The starting design was a 71-residue minibinder against a winged helix-turn-helix transcriptional regulator from Gammaproteobacteria. All structures and binding outcomes described here were predicted by computer, not measured.

Target sequence: MLSVIAQTLAQNAPVNASVNAPVNVTGLKTPEALLRLLHDNNQLTRQQLADILGKDVRTIARALAKLQQAGKLTRIGSDKTGHWEVHL

Starting design: SKMELIRIIKNAVRKFGNIPKEAVEIAEELIKMAKTIDPETLKYPLQDILDKAKSAEEFLRELKSLLRELQ

Folding the sequences together gives this model.
């Protein structure tokens, strides 16, 4: 049985740049990155999205508002207990 | 809730003493978008505009820009 250390090192092997996991948004424009992140985890907050993308939360909020207006994203429920719904 | 958006507009009046009627009308349009854009997301650009504006005229200009961006 592999030890926890050996499993951790194997899981940290370099990811091929041509194979993107759902949370890998390198090179994507902000609207596309937001949709992929929220599709993967629909409970991410505006601040969490800002931290992940390295952008000001006010920039993220503008992008989220545009996605909602375009019908690509919906906020379901309240700010504290709600979640996002991505419309592909 | 829309109450936070209304609070930001009241704070604009407090900051500048008075704001153009057109700014109130545009703010009302932005608040109506709360049917589509959740109010907690809308408060960020509105607060940013309030924080950065140095005059009521700049506040109006930035509100117009935001409305255009979202339409």
């Amino acid at each position: 049985m592999l030890s926890v250390i050996a499993q951790t090192l194997a899981q940290n092997a370099p990811v091929n740049a041509s194979v993107n996991a759902p949370v890998n948004v390198t090179g994507l424009k902000t609207p596309e990155a937001l949709l992929r992140l929220l599709h993967d985890n629909n409970q991410l907050t505006r601040q969490q999205l800002a931290d992940i993308l390295g952008k000001d939360v006010r920039t993220i909020a503008r992008a989220l508002a545009k996605l909602q207006q375009a019908g690509k994203l919906t906020r379901i429920g309240s700010d504290k207990t709600g979640h996002w719904e991505v419309h592909l | 809730s829309k109450m936070e958006l209304i609070r930001i507009i009241k704070n604009a009046v407090r900051k500048f003493g008075n704001i153009p009627k057109e700014a109130v009308e545009i703010a009302e349009e932005l608040i109506k978008m709360a049917k589509t854009i959740d109010p907690e997301t809308l408060k960020y650009p509105l607060q940013d505009i309030l924080d950065k504006a140095k005059s009521a005229e700049e506040f109006l200009r930035e509100l117009k820009s935001l409305l255009r961006e979202l339409q």

The binder rested its third helix, the preceding loop and the end of its fourth helix against an arginine-rich surface. Its Asp38 formed a salt bridge with target Arg46, its Asp48 and Asp51 with target Arg58, and its Glu69 with target Arg62. Amid these charges, binder Thr41 and Tyr44 covered a nonpolar patch comprising target Val57, Ala61 and Ala65.

## Variant 1: P45I

Binder Pro45, in the third helix, lay against target Arg62. Isoleucine was predicted to be helpful and was carried forward. It reached target Ala61 as well as Arg62, suggesting that its branched hydrocarbon covered the nonpolar patch more fully.

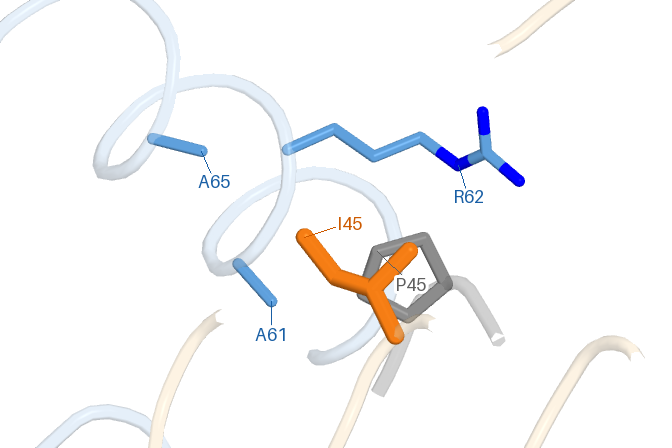
P45I beside target Ala61, Arg62 and Ala65, with the old side chain gray, the new one orange and target residues blue. The close-ups each come from a single predicted structure, whose polar contacts are dashed; a bond that most other predictions lack is treated as absent in the text.

## Variant 2: E57P

Binder Glu57, in the fourth helix, had no lasting contact with the target. Proline was predicted to be harmless but brought no gain, and was not kept. It made no stable contact either, which may explain the indifference.

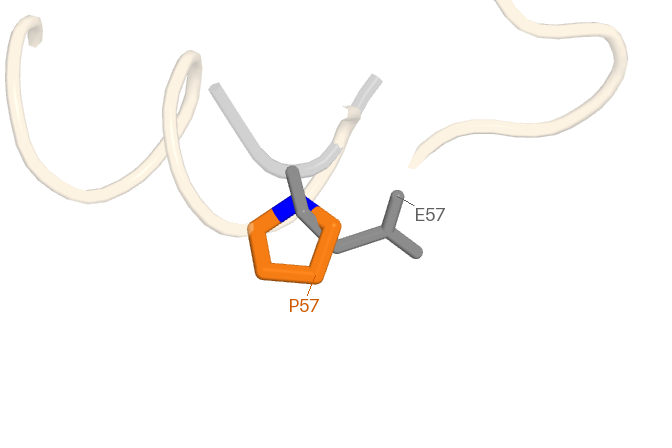
E57P, with no target residue near enough to draw.

## Variant 3: E62D

Binder Glu62, also in the fourth helix, only grazed target Arg62. The variant was about level with the best design so far and was set aside. The shorter aspartate lost that marginal contact, which had probably contributed little.

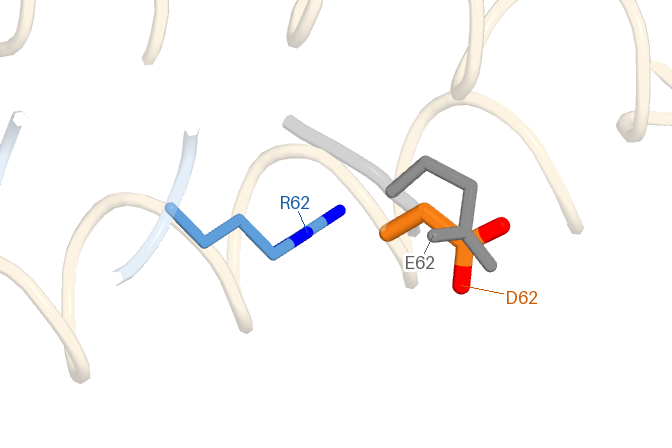
E62D near target Arg62.

## Variant 4: D48P

Binder Asp48, in the third helix, still touched target Arg58, although their salt bridge had disappeared with P45I. The variant was superior by the score, so D48P joined P45I. Proline also lay against Arg58, while binder Glu40 and Thr41 gained contacts with target Arg46 and Ala65, respectively. A subtle reseating of the helix may have been responsible.

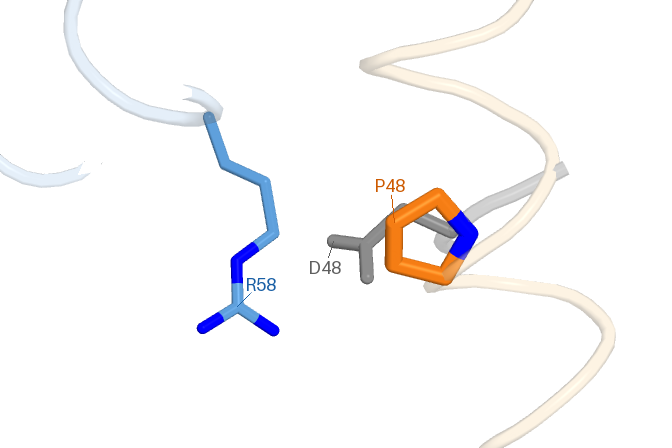
D48P beside target Arg58.

## Variant 5: L70S

Binder Leu70, at the end of the fourth helix, made a backbone hydrogen bond to target Gln69. Serine was predicted to be harmful and was dropped. It merely brushed Gln69, and binder Glu69 lost its salt bridge to target Lys66. Leucine's bulk may have steadied this helix end.

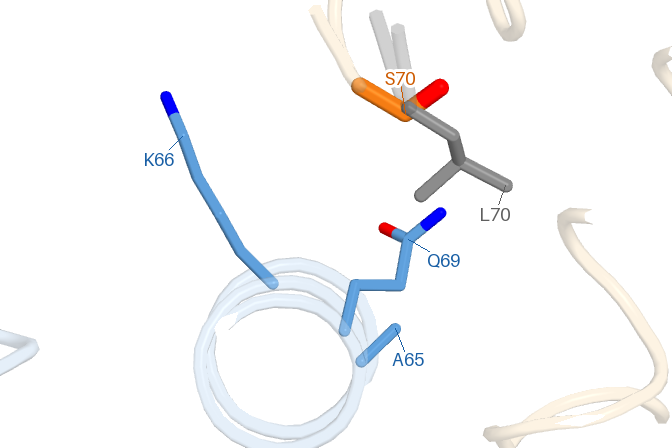
L70S near target Ala65, Lys66 and Gln69.

## Variant 6: Y44M/I45D/L70Y

Binder Tyr44 touched target Arg46 and Val57, Ile45 met target Ala61 and Arg62, and Leu70 bonded to target Gln69. Changing them together gave a far inferior variant by the score, with no reliable placement on the target. Putting a charge against Ala61 was plausibly costly, but no single mutation could be blamed.

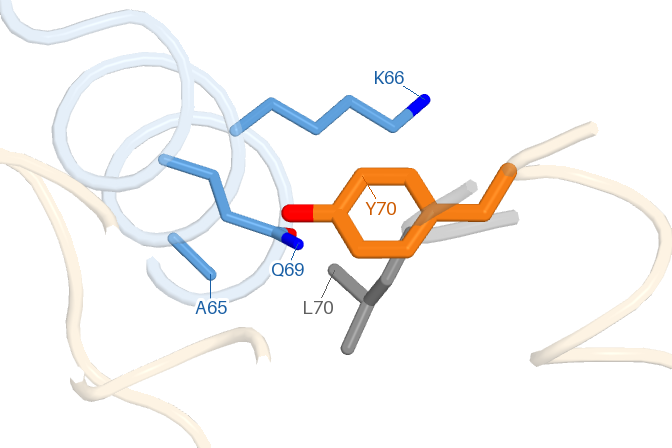
L70Y overlaid on the earlier design's pose, near target Ala65, Lys66 and Gln69.

## Variant 7: D38K/I45L/I49V

In the binder's loop, Asp38 paired with target Arg46, hydrogen-bonded to Gln68 and touched Arg75, close to the target's Asp79. Binder Ile45 met target Ala61 and Arg62, and binder Ile49 skimmed the latter. The combination was predicted to be very harmful, and its binding geometry was uncertain. Lysine may have been repelled by the arginines, though the other mutations could also have mattered.

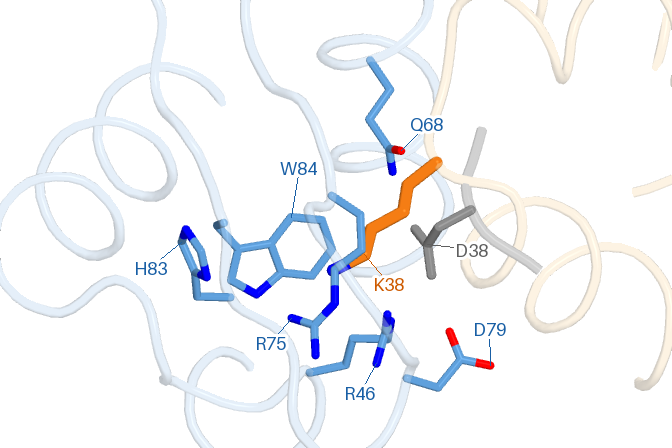
D38K overlaid on the earlier design's pose, among target Arg46, Gln68, Arg75 and Asp79.

## Variant 8: T41Q/Y44K/K52Q

Binder Thr41 hydrogen-bonded to target Arg46 and touched Ala61 and Ala65. Binder Tyr44 lay on target Arg46 and Val57, and binder Lys52 sat near the like-charged target Arg58. By the score, this variant fell far below the best design so far. No dependable pose emerged, so repulsion between the new lysine and Arg46 was just one possible cause.

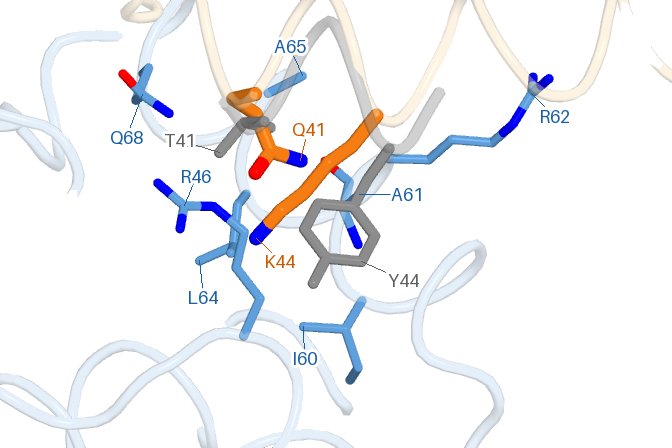
T41Q and Y44K overlaid on the earlier design's pose, near target Arg46, Ala61 and Ala65.

## Variant 9: I45H

Binder Ile45, against target Ala61 and Arg62, was changed alone. Histidine was predicted to be very harmful. The binder could not be docked with confidence, perhaps because a flat, polar ring was a poor substitute for isoleucine's nonpolar fit.

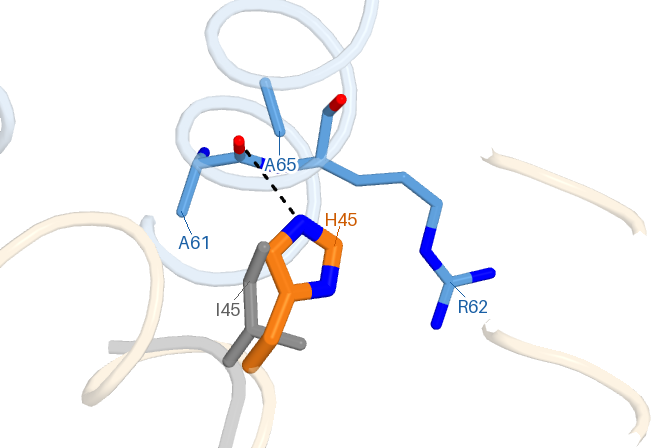
I45H with target Ala61, Arg62 and Ala65.

## Variant 10: V24I/T41D/P48D

Binder Val24, in the second helix, had no persistent target contact. Binder Thr41 met target Arg46, Ala61 and Ala65, and binder Pro48 touched target Arg58. The variant was superior by the score and became the best design so far, retaining P45I and undoing D48P.

The new Asp41 formed a salt bridge with target Arg46, hydrogen-bonded to Gln68 and nestled against Ala61 and Leu64. Binder Asp48 regained its salt bridge to target Arg58, while Ile24 stayed out of the interface. Better charge pairing was the likely benefit, although this comparison did not separate the mutations.

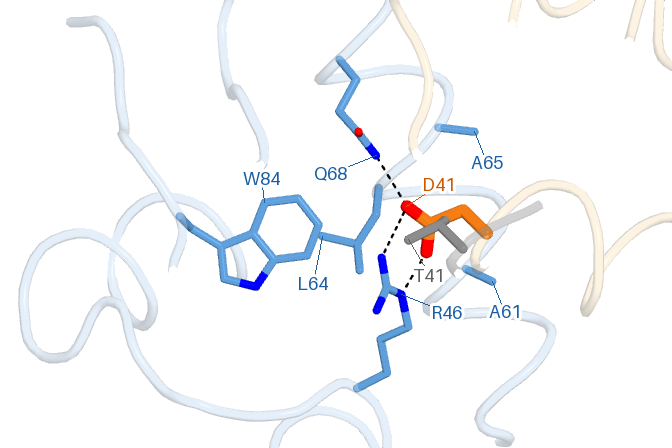
T41D among target Arg46, Ala61, Leu64 and Gln68.

## Variant 11: Y44E

Binder Tyr44 now spanned target Arg46, Val57, Arg58 and Ala61. Glutamate was predicted to be very harmful. Only the Ala61 contact survived, suggesting that even between arginines, a negative charge could not replace the ring's broad surface.

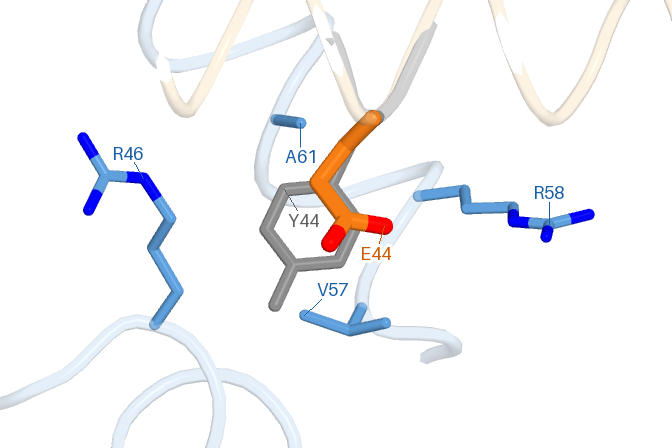
Y44E beside target Arg46, Val57, Arg58 and Ala61.

## Variant 12: D38Q

Binder Asp38 by now formed salt bridges with target Arg46 and Arg75. The glutamine variant was far inferior by the score. It kept a backbone hydrogen bond to target Gln68, touched Arg75 and Trp84, and hydrogen-bonded to Asp79, but the salt bridges were gone. Charge apparently mattered more than the added contacts.

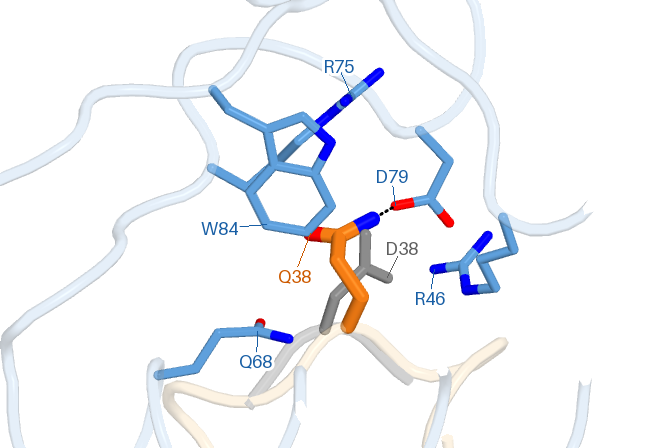
D38Q among target Arg46, Gln68, Arg75, Asp79 and Trp84.

## Variant 13: I49M

Binder Ile49, in the third helix, made only glancing contact with target Arg62. Methionine was predicted to be very harmful. It touched Arg62 just as lightly, so the contacts did not explain the result.

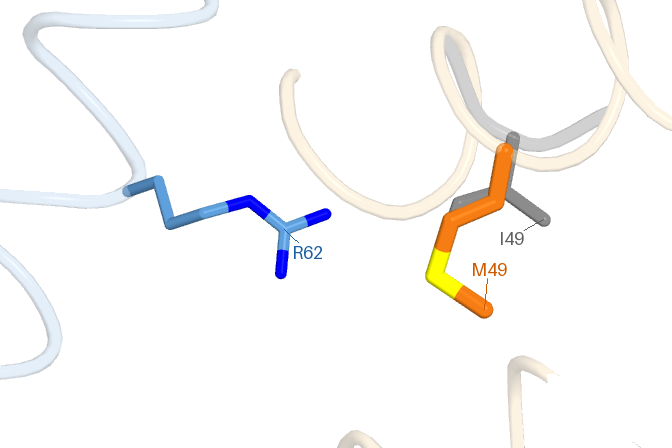
I49M near target Arg62.

## Variant 14: I45Y

Binder Ile45 still sat against target Ala61 and Arg62. With tyrosine there, the design was far inferior by the score. The new side chain touched and hydrogen-bonded to Arg62 but lost Ala61. As with histidine, a ring seemed to fit this spot poorly.

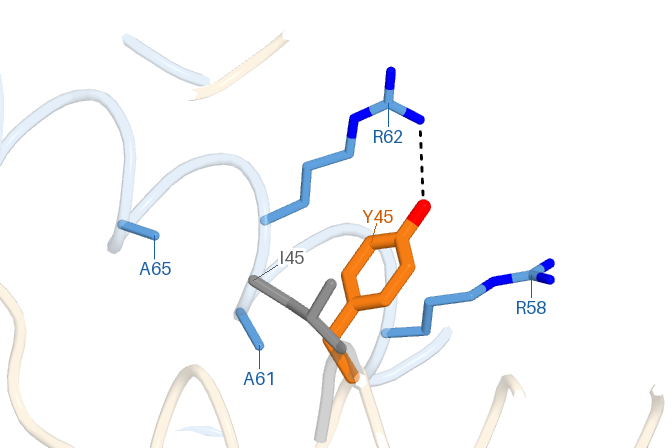
I45Y beside target Arg58, Ala61, Arg62 and Ala65.

## Variant 15: D41Q

Binder Asp41 engaged target Arg46, Ala61, Leu64 and Gln68. Swapping it for glutamine was predicted to be very harmful and left no trustworthy pose. The neutral amide could not form a salt bridge, and its extra length may have crowded the site.

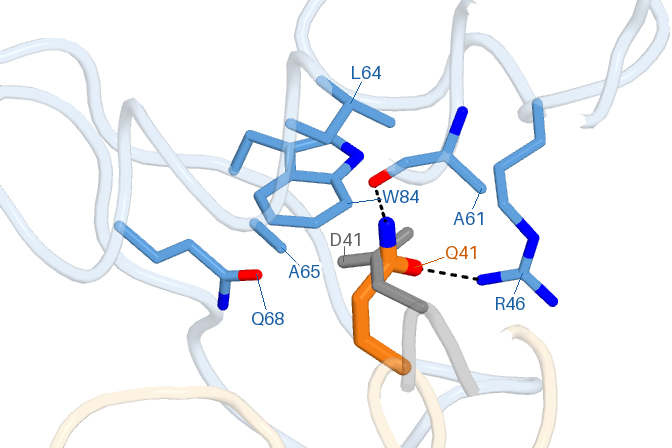
D41Q among target Arg46, Ala61, Leu64 and Gln68.

## Variant 16: D41S

Serine replaced the same binder aspartate, the salt-bridge partner of target Arg46. The result was far inferior by the score. Serine hydrogen-bonded to target Arg46 and touched Ala61, but lacked the salt bridge and missed Leu64 and Gln68. With both smaller and larger neutral residues disfavored, aspartate's charge and reach probably both counted.

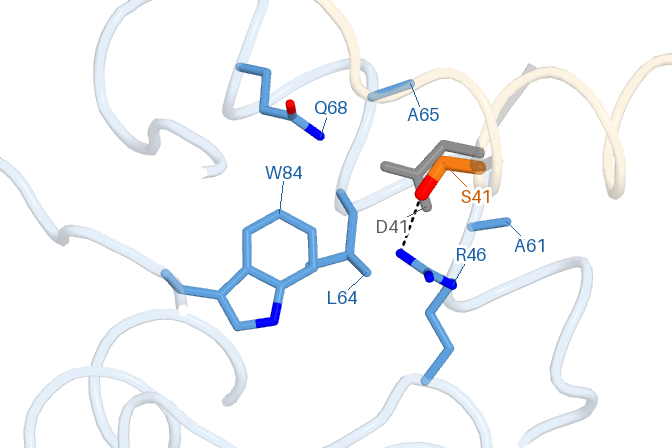
D41S beside target Arg46, Ala61, Leu64 and Gln68.

## Variant 17: D41N/Y44F/I45F

Binder Asp41, Tyr44 and Ile45 surrounded target Ala61 and contacted the nearby arginines. This combination was predicted to be very harmful, and the binder's position was unresolved. The lost charge and the ring in place of isoleucine echoed earlier single mutations, while the effect of Y44F remained unknown.

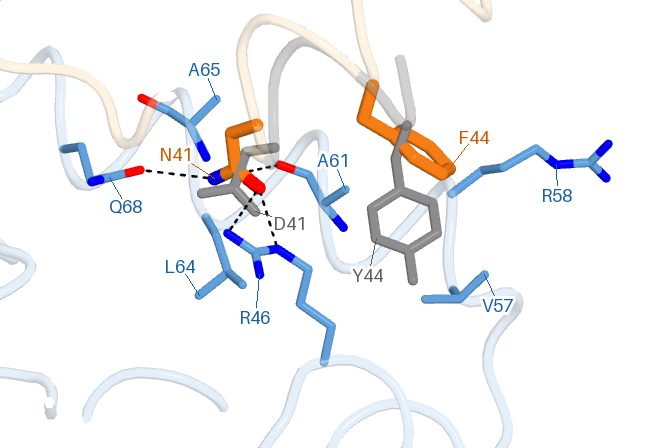
D41N and Y44F near target Arg46, Val57, Arg58, Ala61 and Gln68.

## Variant 18: L70A

In the best design so far, binder Leu70 leaned on target Ala65 and Lys66. Alanine was far inferior by the score. It only grazed target Gln69, and binder Glu69 again lost its salt bridge to Lys66. As with serine, a small side chain seemed unable to anchor the helix end.

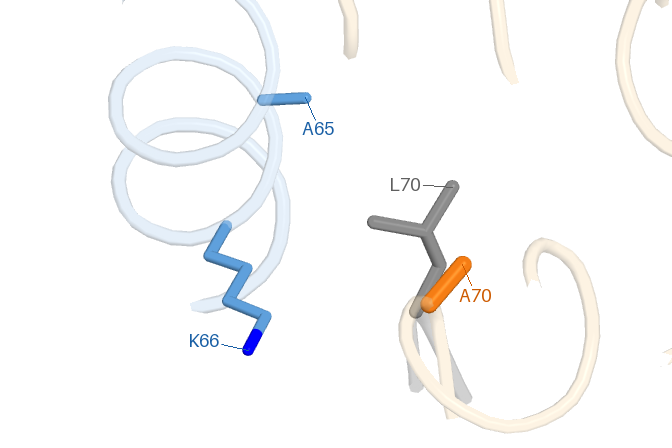
L70A beside target Ala65 and Lys66.

## The resulting design

The best design overall was variant 10, which differed from the start by V24I/T41D/P45I and was far superior to it by the score, with a confidently predicted interface.

Final sequence: SKMELIRIIKNAVRKFGNIPKEAIEIAEELIKMAKTIDPEDLKYILQDILDKAKSAEEFLRELKSLLRELQ

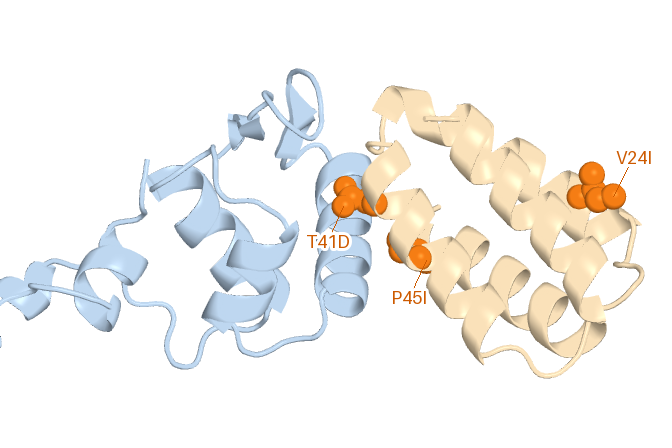
The final complex, with the target pale blue, the binder pale orange and side chains that differ from the start as orange spheres.

## What this target wants

The predictions favored well-placed acidic residues around a nonpolar center. Aspartates at binder positions 38 and 41 engaged target Arg46, with the former also reaching Arg75. Binder Glu69 paired with target Arg62 and Lys66, and binder Asp48 with target Arg58, although proline had also served at position 48. For packing, the predictions favored a broad tyrosine ring at binder position 44, branched isoleucine at 45 and bulky leucine at 70.

The binder changes to avoid, by these predictions, were neutralizing Asp38 or Asp41, trading Tyr44 for an acid, putting a ring at 45, shrinking Leu70 and, for unclear reasons, replacing Ile49 with methionine. New hydrogen bonds did not appear to compensate for lost salt bridges or lost packing against target Ala61.